# A nanobody against an OmpR/PhoB-type domain

The starting design is a nanobody that lays its framework and CDR2 against a basic, largely helical surface of its target, an OmpR/PhoB-type domain-containing protein from the Terrabacteria group.

Target sequence: MPKPFDYAELVARVQALGRRSQAPVPPLLTRGDIVLDTPRMQAFRDGRYLALSRKEFAVLEVLMRADGAIVSAEELLERAWDEHTDPFSGVVRVTMSKLCAKLGDPPVIETVAGSGYRLP

Starting nanobody: EVQLLESGGGEVQPGGSLRLSCAASGFTVSDDAMSWYRQAPGKQREWVSEIQPDGSTVRAESVKGRFTISRDNAKNTLYLQMSSLRAEDTAVYYCAKDPDSPGSTDPTHWGQGTLVTVKP

Folding the sequences together gives this model.
């Protein structure tokens, strides 16, 4: 005799397979004309590839995920640099300068004096 | 073993031009991102311009339209062509080797610098 069919187990297996097989086109983080492909570590602005360093990419990702909120230099250090980095070394400012130059015109990152940076 | 040697600095009048050179040894200049930085008296170091292995270039807004980074792969030499010089361009200029790869960070090697003085 064949075994009874367990619909609840079948449904759970199909749903689990669906979640695993529903790795869609890689999730793209977008804001304005900027597109970030986090799994591939690739960034684009209006279709132009941005040759970003790992630190520049990490900073851009933090700003894009902040959804227009201000991100302090201290938070950028914490999220994109290790704990041994001197917060007064100017490394965030230099990295931000490079990132902004690579993003090009029109400027998209705002410096909010005394508070940090945002990507509106 | 990696060495970077800047030259071409000197005194110049406002509106004048200079070309800085950075002779590299111990590596191939086209294998890595290469940059110019500068440090004016009493100020933090400022990024100036960068050339990528594929030949693409970026520059800080403060020098856009006035400075051009280039390289000569046969001579293993990095250049910075400076024009329309201003008093605020007075600084020690450094070339730097910036790795251009996932996991790359801040410059790994620096030259000793060459002084550019723009006289009033």
């Amino acid at each position: 005799m064949p075994k009874p069919f367990d619909y609840a187990e079948l449904v759970a297996r199909v749903q689990a397979l669906g979640r695993r097989s529903q790795a869609p086109v890689p999730p793209l983080l977008t804001r304005g004309d900027i597109v970030l492909d986090t799994p591939r570590m690739q960034a684009f602005r209006d279709g132009r590839y941005l040759a970003l360093s790992r630190k520049e990419f990490a900073v851009l990702e933090v700003l894009m995920r902040a959804d227009g909120a201000i991100v302090s230099a201290e938070e950028l250090l914490e999220r994109a640099w290790d704990e041994h980095t001197d917060p007064f070394s100017g490394v965030v400012r230099v990295t931000m300068s490079k990132l902004c130059a690579k993003l090009g015109d029109p400027p998209v990152i705002e410096t909010v004096a005394g508070s940090g940076y945002r990507l509106p | 073993e990696v060495q970077l040697l800047e030259s071409g600095g000197g005194e110049v009048q406002p509106g004048g031009s200079l070309r800085l050179s950075c002779a590299a040894s111990g590596f191939t200049v086209s294998d890595d991102a290469m940059s110019w930085y500068r440090q004016a008296p009493g100020k933090q170091r400022e990024w100036v311009s960068e050339i990528q292995p594929d030949g693409s270039t970026v520059r800080a807004e403060s020098v856009k339209g006035r400075f051009t980074i280039s390289r000569d792969n046969a001579k293993n030499t990095l250049y910075l062509q400076m024009s329309s010089l201003r008093a605020e361009d007075t600084a020690v200029y450094y070339c730097a080797k910036d790795p251009d790869s996932p996991g790359s960070t801040d410059p790994t090697h620096w030259g000793q610098g060459t002084l550019v003085t723009v006289k009033p």

Every structure and verdict on binding here comes from computation, not experiment. Residues are numbered sequentially along each chain rather than by an antibody scheme.

The binder's W47 rests on target S97, K98 and A101, while its Y37 lies against V94 and K98 and hydrogen-bonds to the latter. Binder E50 and D98 both form salt bridges with target K98. E50 also pairs with target K102, which binder V58 leans on. Binder Q44 and the backbone of R45 hydrogen-bond to target R93, and binder K64 pairs with target D105, close to the binder's like-charged E61.

Each mutant is made from and compared with the incumbent, the best design so far. All substitutions are in the binder.

## The CDRs around the target's lysines

The first mutant combines V58R in CDR2 with D106Y in CDR3. The valine sits against target K102, and the aspartate grazes target W81, V91 and T95. The modelled interface deteriorates, and the mutant has no reliable placement. An arginine beside K102 could be repelled, but its effect cannot be separated from the tyrosine's.

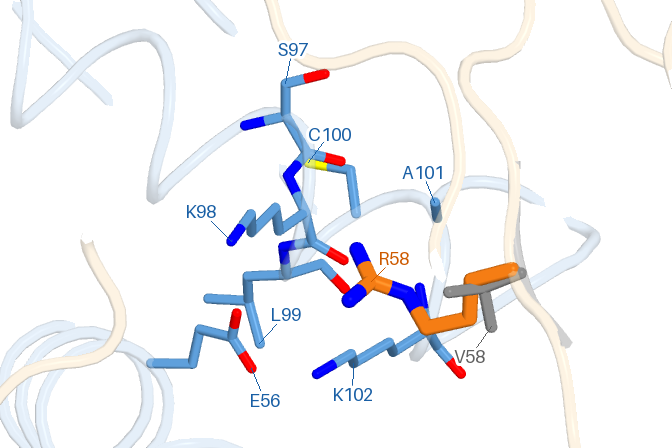
V58R laid onto the earlier pose, with the old side chain gray, the new one orange and target residues including K98, A101 and K102 blue. Only one of the repeated predictions is pictured each time, with dashes for its possible hydrogen bonds; the description keeps to bonds found in a majority of the models.

S104T adds a methyl group to a CDR3 serine that lightly touches target S53, R54 and K55. The modelled interface is essentially unchanged, and the incumbent stays. The threonine makes no lasting contact, which suggests that this side chain contributes little.

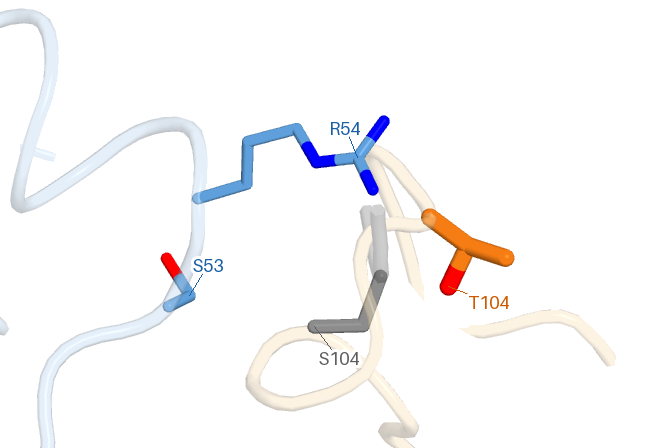
S104T beside target S53 and R54.

In CDR1, S35Y puts an aromatic ring in place of a serine that just reaches target K98. Here the modelled interface deteriorates. No dependable pose emerges, perhaps because a ring crowds the binder residues gathered around that lysine.

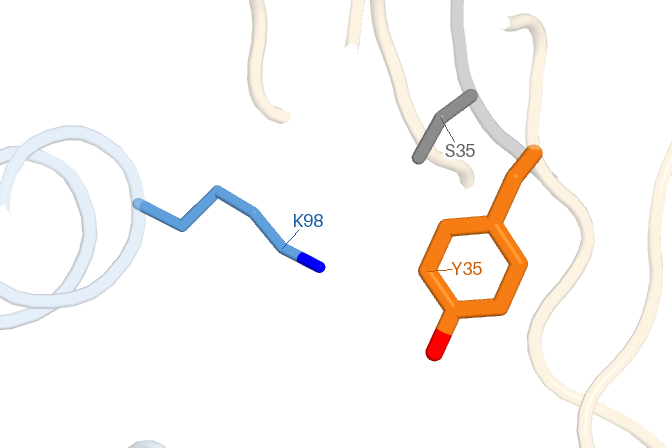
S35Y with target K98.

Q52F replaces a CDR2 glutamine that brushes target A51 and K102. With phenylalanine the modelled interface deteriorates and the docking becomes uncertain. The glutamine's faint contacts do not explain the loss.

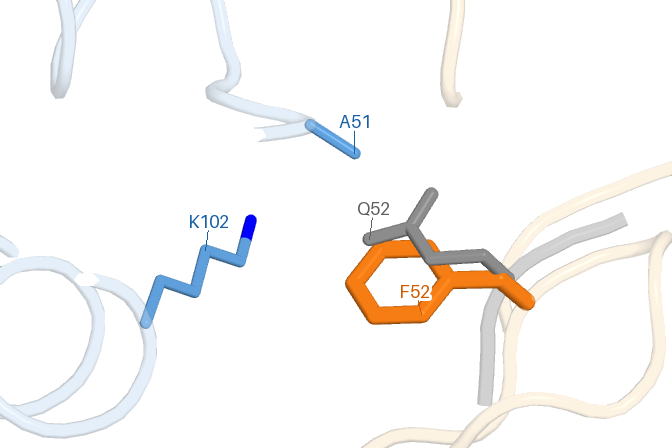
Q52F near target A51 and K102.

The pair S35T and D106S alters the serine near target K98 and the aspartate near target W81, V91 and T95. The modelled interface deteriorates, leaving no trustworthy pose. Position 35 may have no room even for an extra methyl, although the missing acid at 106 could equally be responsible.

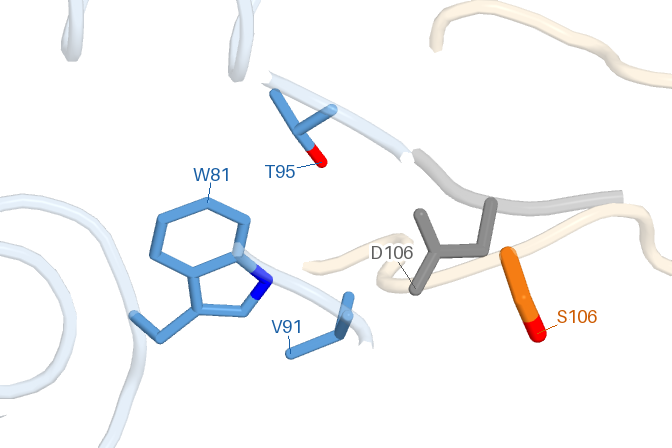
D106S laid onto the earlier pose, with target W81, V91 and T95.

E50A and P102A are made together. Binder E50 bridges target K98 and K102 while lying near the like-charged target E56, and binder P102 skims target R54. The double substitution makes the modelled interface deteriorate, and the binder cannot be placed with confidence. Alanine offers the lysines no polar partner, and removing proline may loosen CDR3, so either could be the cause.

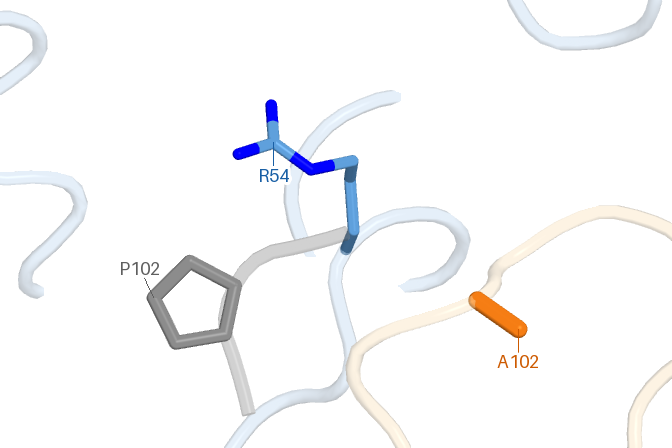
P102A laid onto the earlier pose, with target R54.

S35Q with D98Y changes two neighbours of target K98: the serine that grazes it and the CDR3 aspartate that pairs with its charge. Again the modelled interface deteriorates, without a settled pose. Removing a counter-charge while adding bulk around the lysine is a plausible reason, though neither substitution is tested alone.

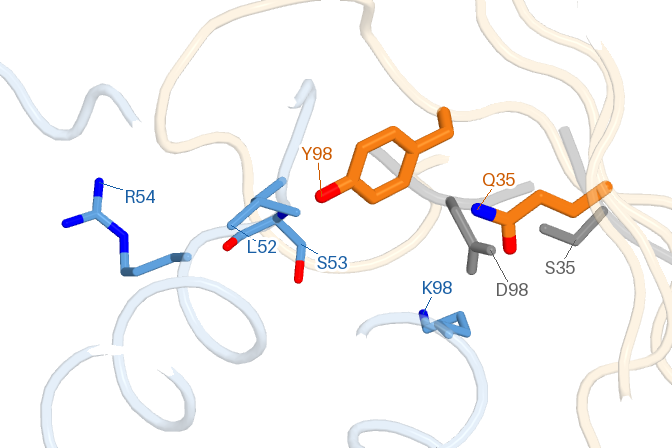
D98Y and S35Q with target L52, S53, R54 and K98.

V58A trims the valine that rests on target K102. Even with this small substitution, the modelled interface deteriorates and no reliable pose remains. A lysine has a long hydrocarbon stem, and the valine probably supplies nonpolar packing against it that alanine is too short to provide.

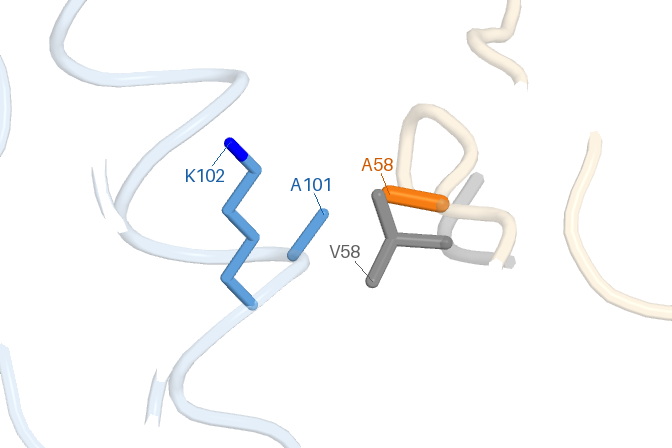
V58A with target A101 and K102.

E50V and D106T remove the acid that bridges target K98 and K102 and the acid bordering target W81, V91 and T95. The modelled interface deteriorates, and the placement is too uncertain for contacts to be read. Valine, like alanine, has no side-chain group that can hydrogen-bond to a lysine, which may matter, but D106T could share the blame.

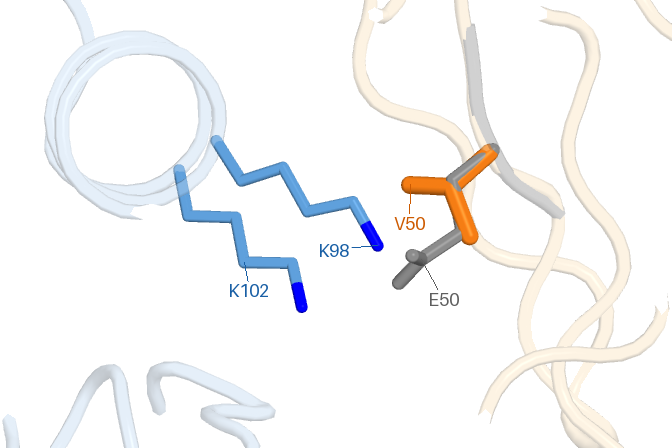
E50V laid onto the earlier pose, with target K98 and K102.

E50Q turns the same glutamate, close to both lysines and to target E56, into an amide. It comes with G103H, at a CDR3 glycine in marginal contact with target R54. The modelled interface improves greatly, and this mutant becomes the incumbent.

Binder Q50 hydrogen-bonds to target K102. Binder D100 now sits against target S53 and forms a salt bridge with K102, though it also approaches E56, and binder Y37 loses its packing with target V94. Glutamine plausibly relieves repulsion between position 50 and E56 while keeping the polar contact that alanine and valine cannot make. The histidine has no persistent contact, but replacing glycine could reshape the loop, so the credit belongs to the pair.

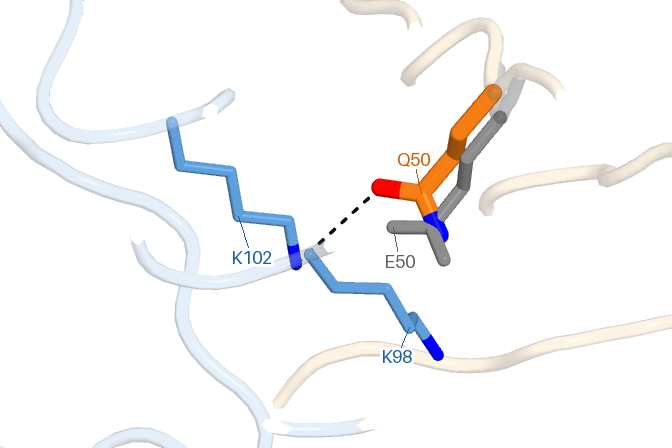
E50Q with target K98 and K102.

## CDR3 and the target segment from A51 to F57

S101N and S104G replace two CDR3 serines. In the incumbent, S101 shares a backbone-to-backbone hydrogen bond with target R54, which S104 only brushes. The modelled interface improves, and both substitutions are carried forward.

The pose shifts, leaving N101 in light contact with target K55, and G104 with K55 and W81. Binder D100 gives up target K102 and moves away from E56. It now lies against target R54, pairing with its charge and hydrogen-bonding to its backbone, while binder Q44 loses a hydrogen bond to the backbone of target F88. Because the new residues touch so little, the benefit probably comes from rearranging the loop.

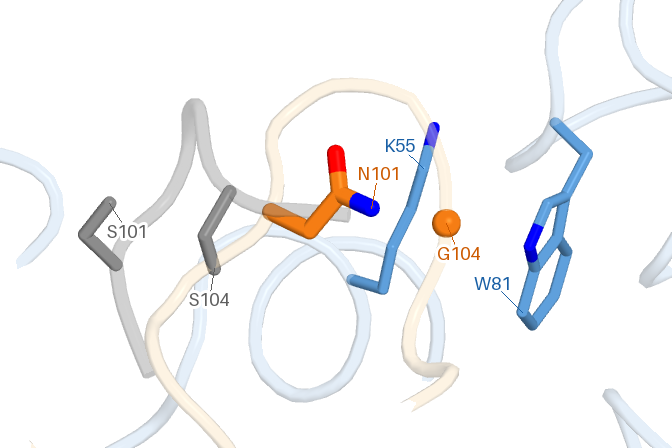
S101N and S104G with target K55 and W81, the old binder laid onto the new pose.

The next mutant carries P102K and H103Y. The proline lies against target R54 and hydrogen-bonds through its backbone to K55, while the histidine skirts target K55, W81, D82 and T85. This time the modelled interface deteriorates. The new lysine scarcely reaches R54, and the tyrosine finds no stable partner. Binder D100 loses its salt bridge with R54, and binder T105 its packing with target T95. A flexible cation probably suits this basic patch less well than proline, although the tyrosine may contribute.

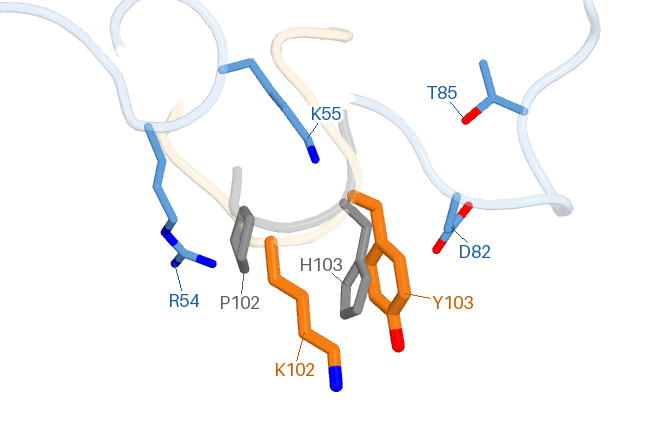
P102K and H103Y with target R54, K55, D82 and T85.

D100G and P102A remove the aspartate that engages target S53 and R54 and the proline that meets R54 and K55. The modelled interface deteriorates. In a shifted pose, the glycine makes only glancing contacts, while the alanine rests on target M41 and forms a backbone hydrogen bond with L52. Binder Q44 regains its bond to target F88 but stops packing against R93, and binder T105 comes off target K55. The new contacts apparently fail to offset the lost ones and a more flexible loop.

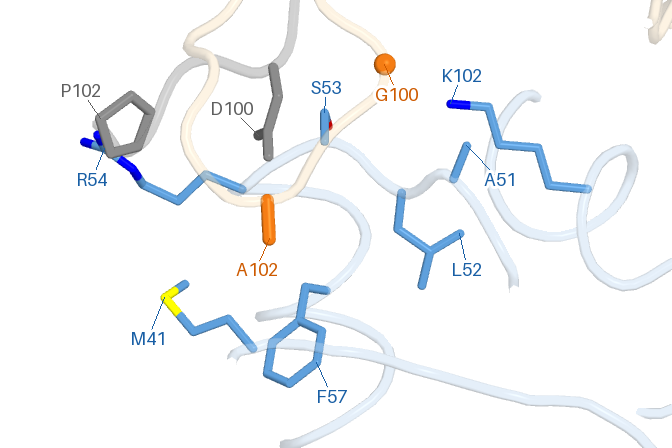
D100G and P102A with target residues including M41, L52, S53 and R54, the old binder laid onto the new pose.

P107S replaces a proline near the end of CDR3 that has no consistent contact with the target. The modelled interface improves, making this mutant the incumbent. The serine has no regular partner either, but the pose shifts. Binder P99 settles against target S53, binder N101 pairs backbone to backbone with target L52, and binder Q44 recovers its bond to the backbone of target F88. Binder E61 moves away from target D105, while binder D100 gives up its packing with S53 and its bond to the R54 backbone. The effect seems indirect: lifting proline's backbone constraint may let the loop lie more favorably.

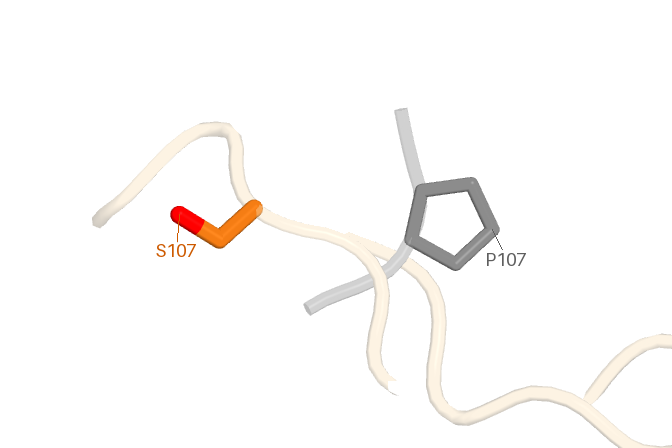
P107S, the old binder laid onto the new pose, with no target residue near enough to draw.

D100E lengthens an aspartate that by now only grazes target A51, L52 and S53. Although the charge is conserved, the modelled interface deteriorates. Glutamate makes the same faint contacts, but binder N101 loses its backbone bond with target L52, and binder P102 its packing with target L52 and F57. The extra methylene may unseat the neighbouring stretch of loop.

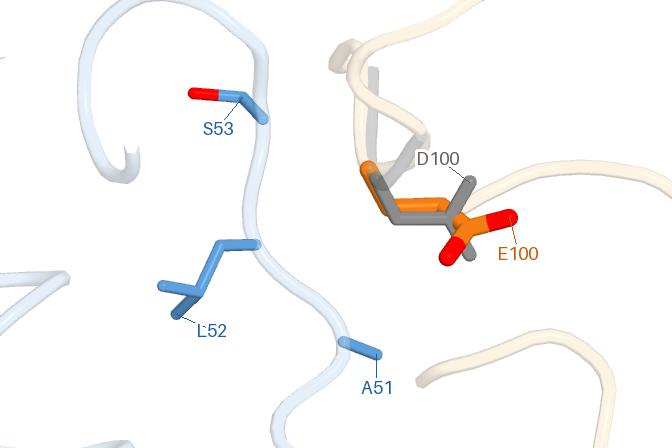
D100E with target A51, L52 and S53.

## The target helix bearing K98 and K102

V58W and D98M replace the valine that covers target A101 and K102 and the aspartate paired with target K98. The modelled interface deteriorates sharply, and no credible pose is found. Tryptophan may be too large for the valine's place, and methionine cannot form a salt bridge, but their separate costs are unknown.

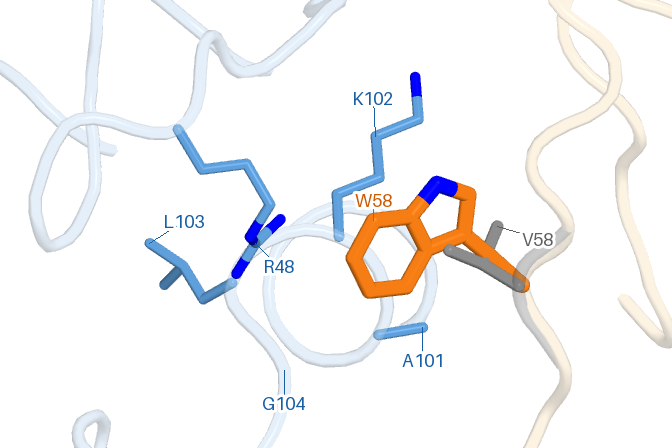
V58W laid onto the earlier pose, with target residues including R48, A101 and K102.

## The interface as a whole

The best design in the series carries E50Q, S101N, G103H, S104G and P107S. Its modelled interface is greatly improved over the start and is predicted with confidence.

Final nanobody: EVQLLESGGGEVQPGGSLRLSCAASGFTVSDDAMSWYRQAPGKQREWVSQIQPDGSTVRAESVKGRFTISRDNAKNTLYLQMSSLRAEDTAVYYCAKDPDNPHGTDSTHWGQGTLVTVKP

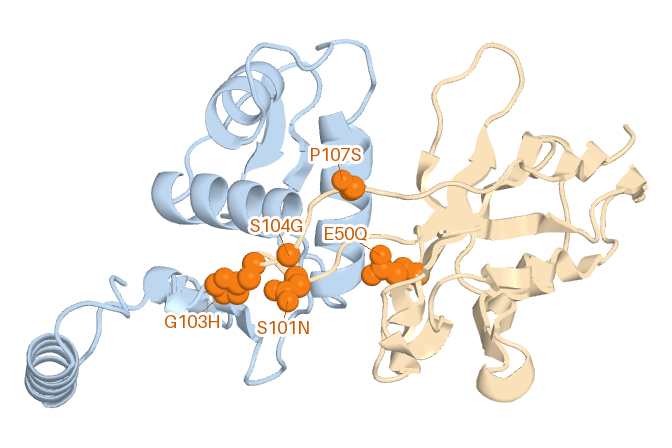
The whole final complex, with the target pale blue, the binder pale orange and the side chains that differ from the start as orange spheres.

The predictions favor a binder that gives the target's helical lysines both nonpolar cover and polar partners. Binder W47 and V58 supply the cover, Y37 and D98 engage target K98, and a neutral amide at 50 meets target K102 without bringing a charge near E56. Around them, binder Q44 hydrogen-bonds to target F88 and R93, and binder K64 pairs with target D105.

In CDR3 the predictions favor a particular loop shape. Binder P99 rests on target S53, and binder P102 on target M41, L52 and F57. The binder's backbone bonds to target L52 at N101 and to target R54 at P102 and G104. Binder H103 contacts target M41 and the backbone of R40, binder D106 pairs with target K55, and serine is preferred to proline at 107.

Single substitutions argue against aromatic rings at binder positions 35 and 52, a smaller residue at 58 and a longer acid at 100. Paired substitutions warn, less firmly, against bulk at 58, a nonpolar residue at 50, and the loss of D98, P102 or D106.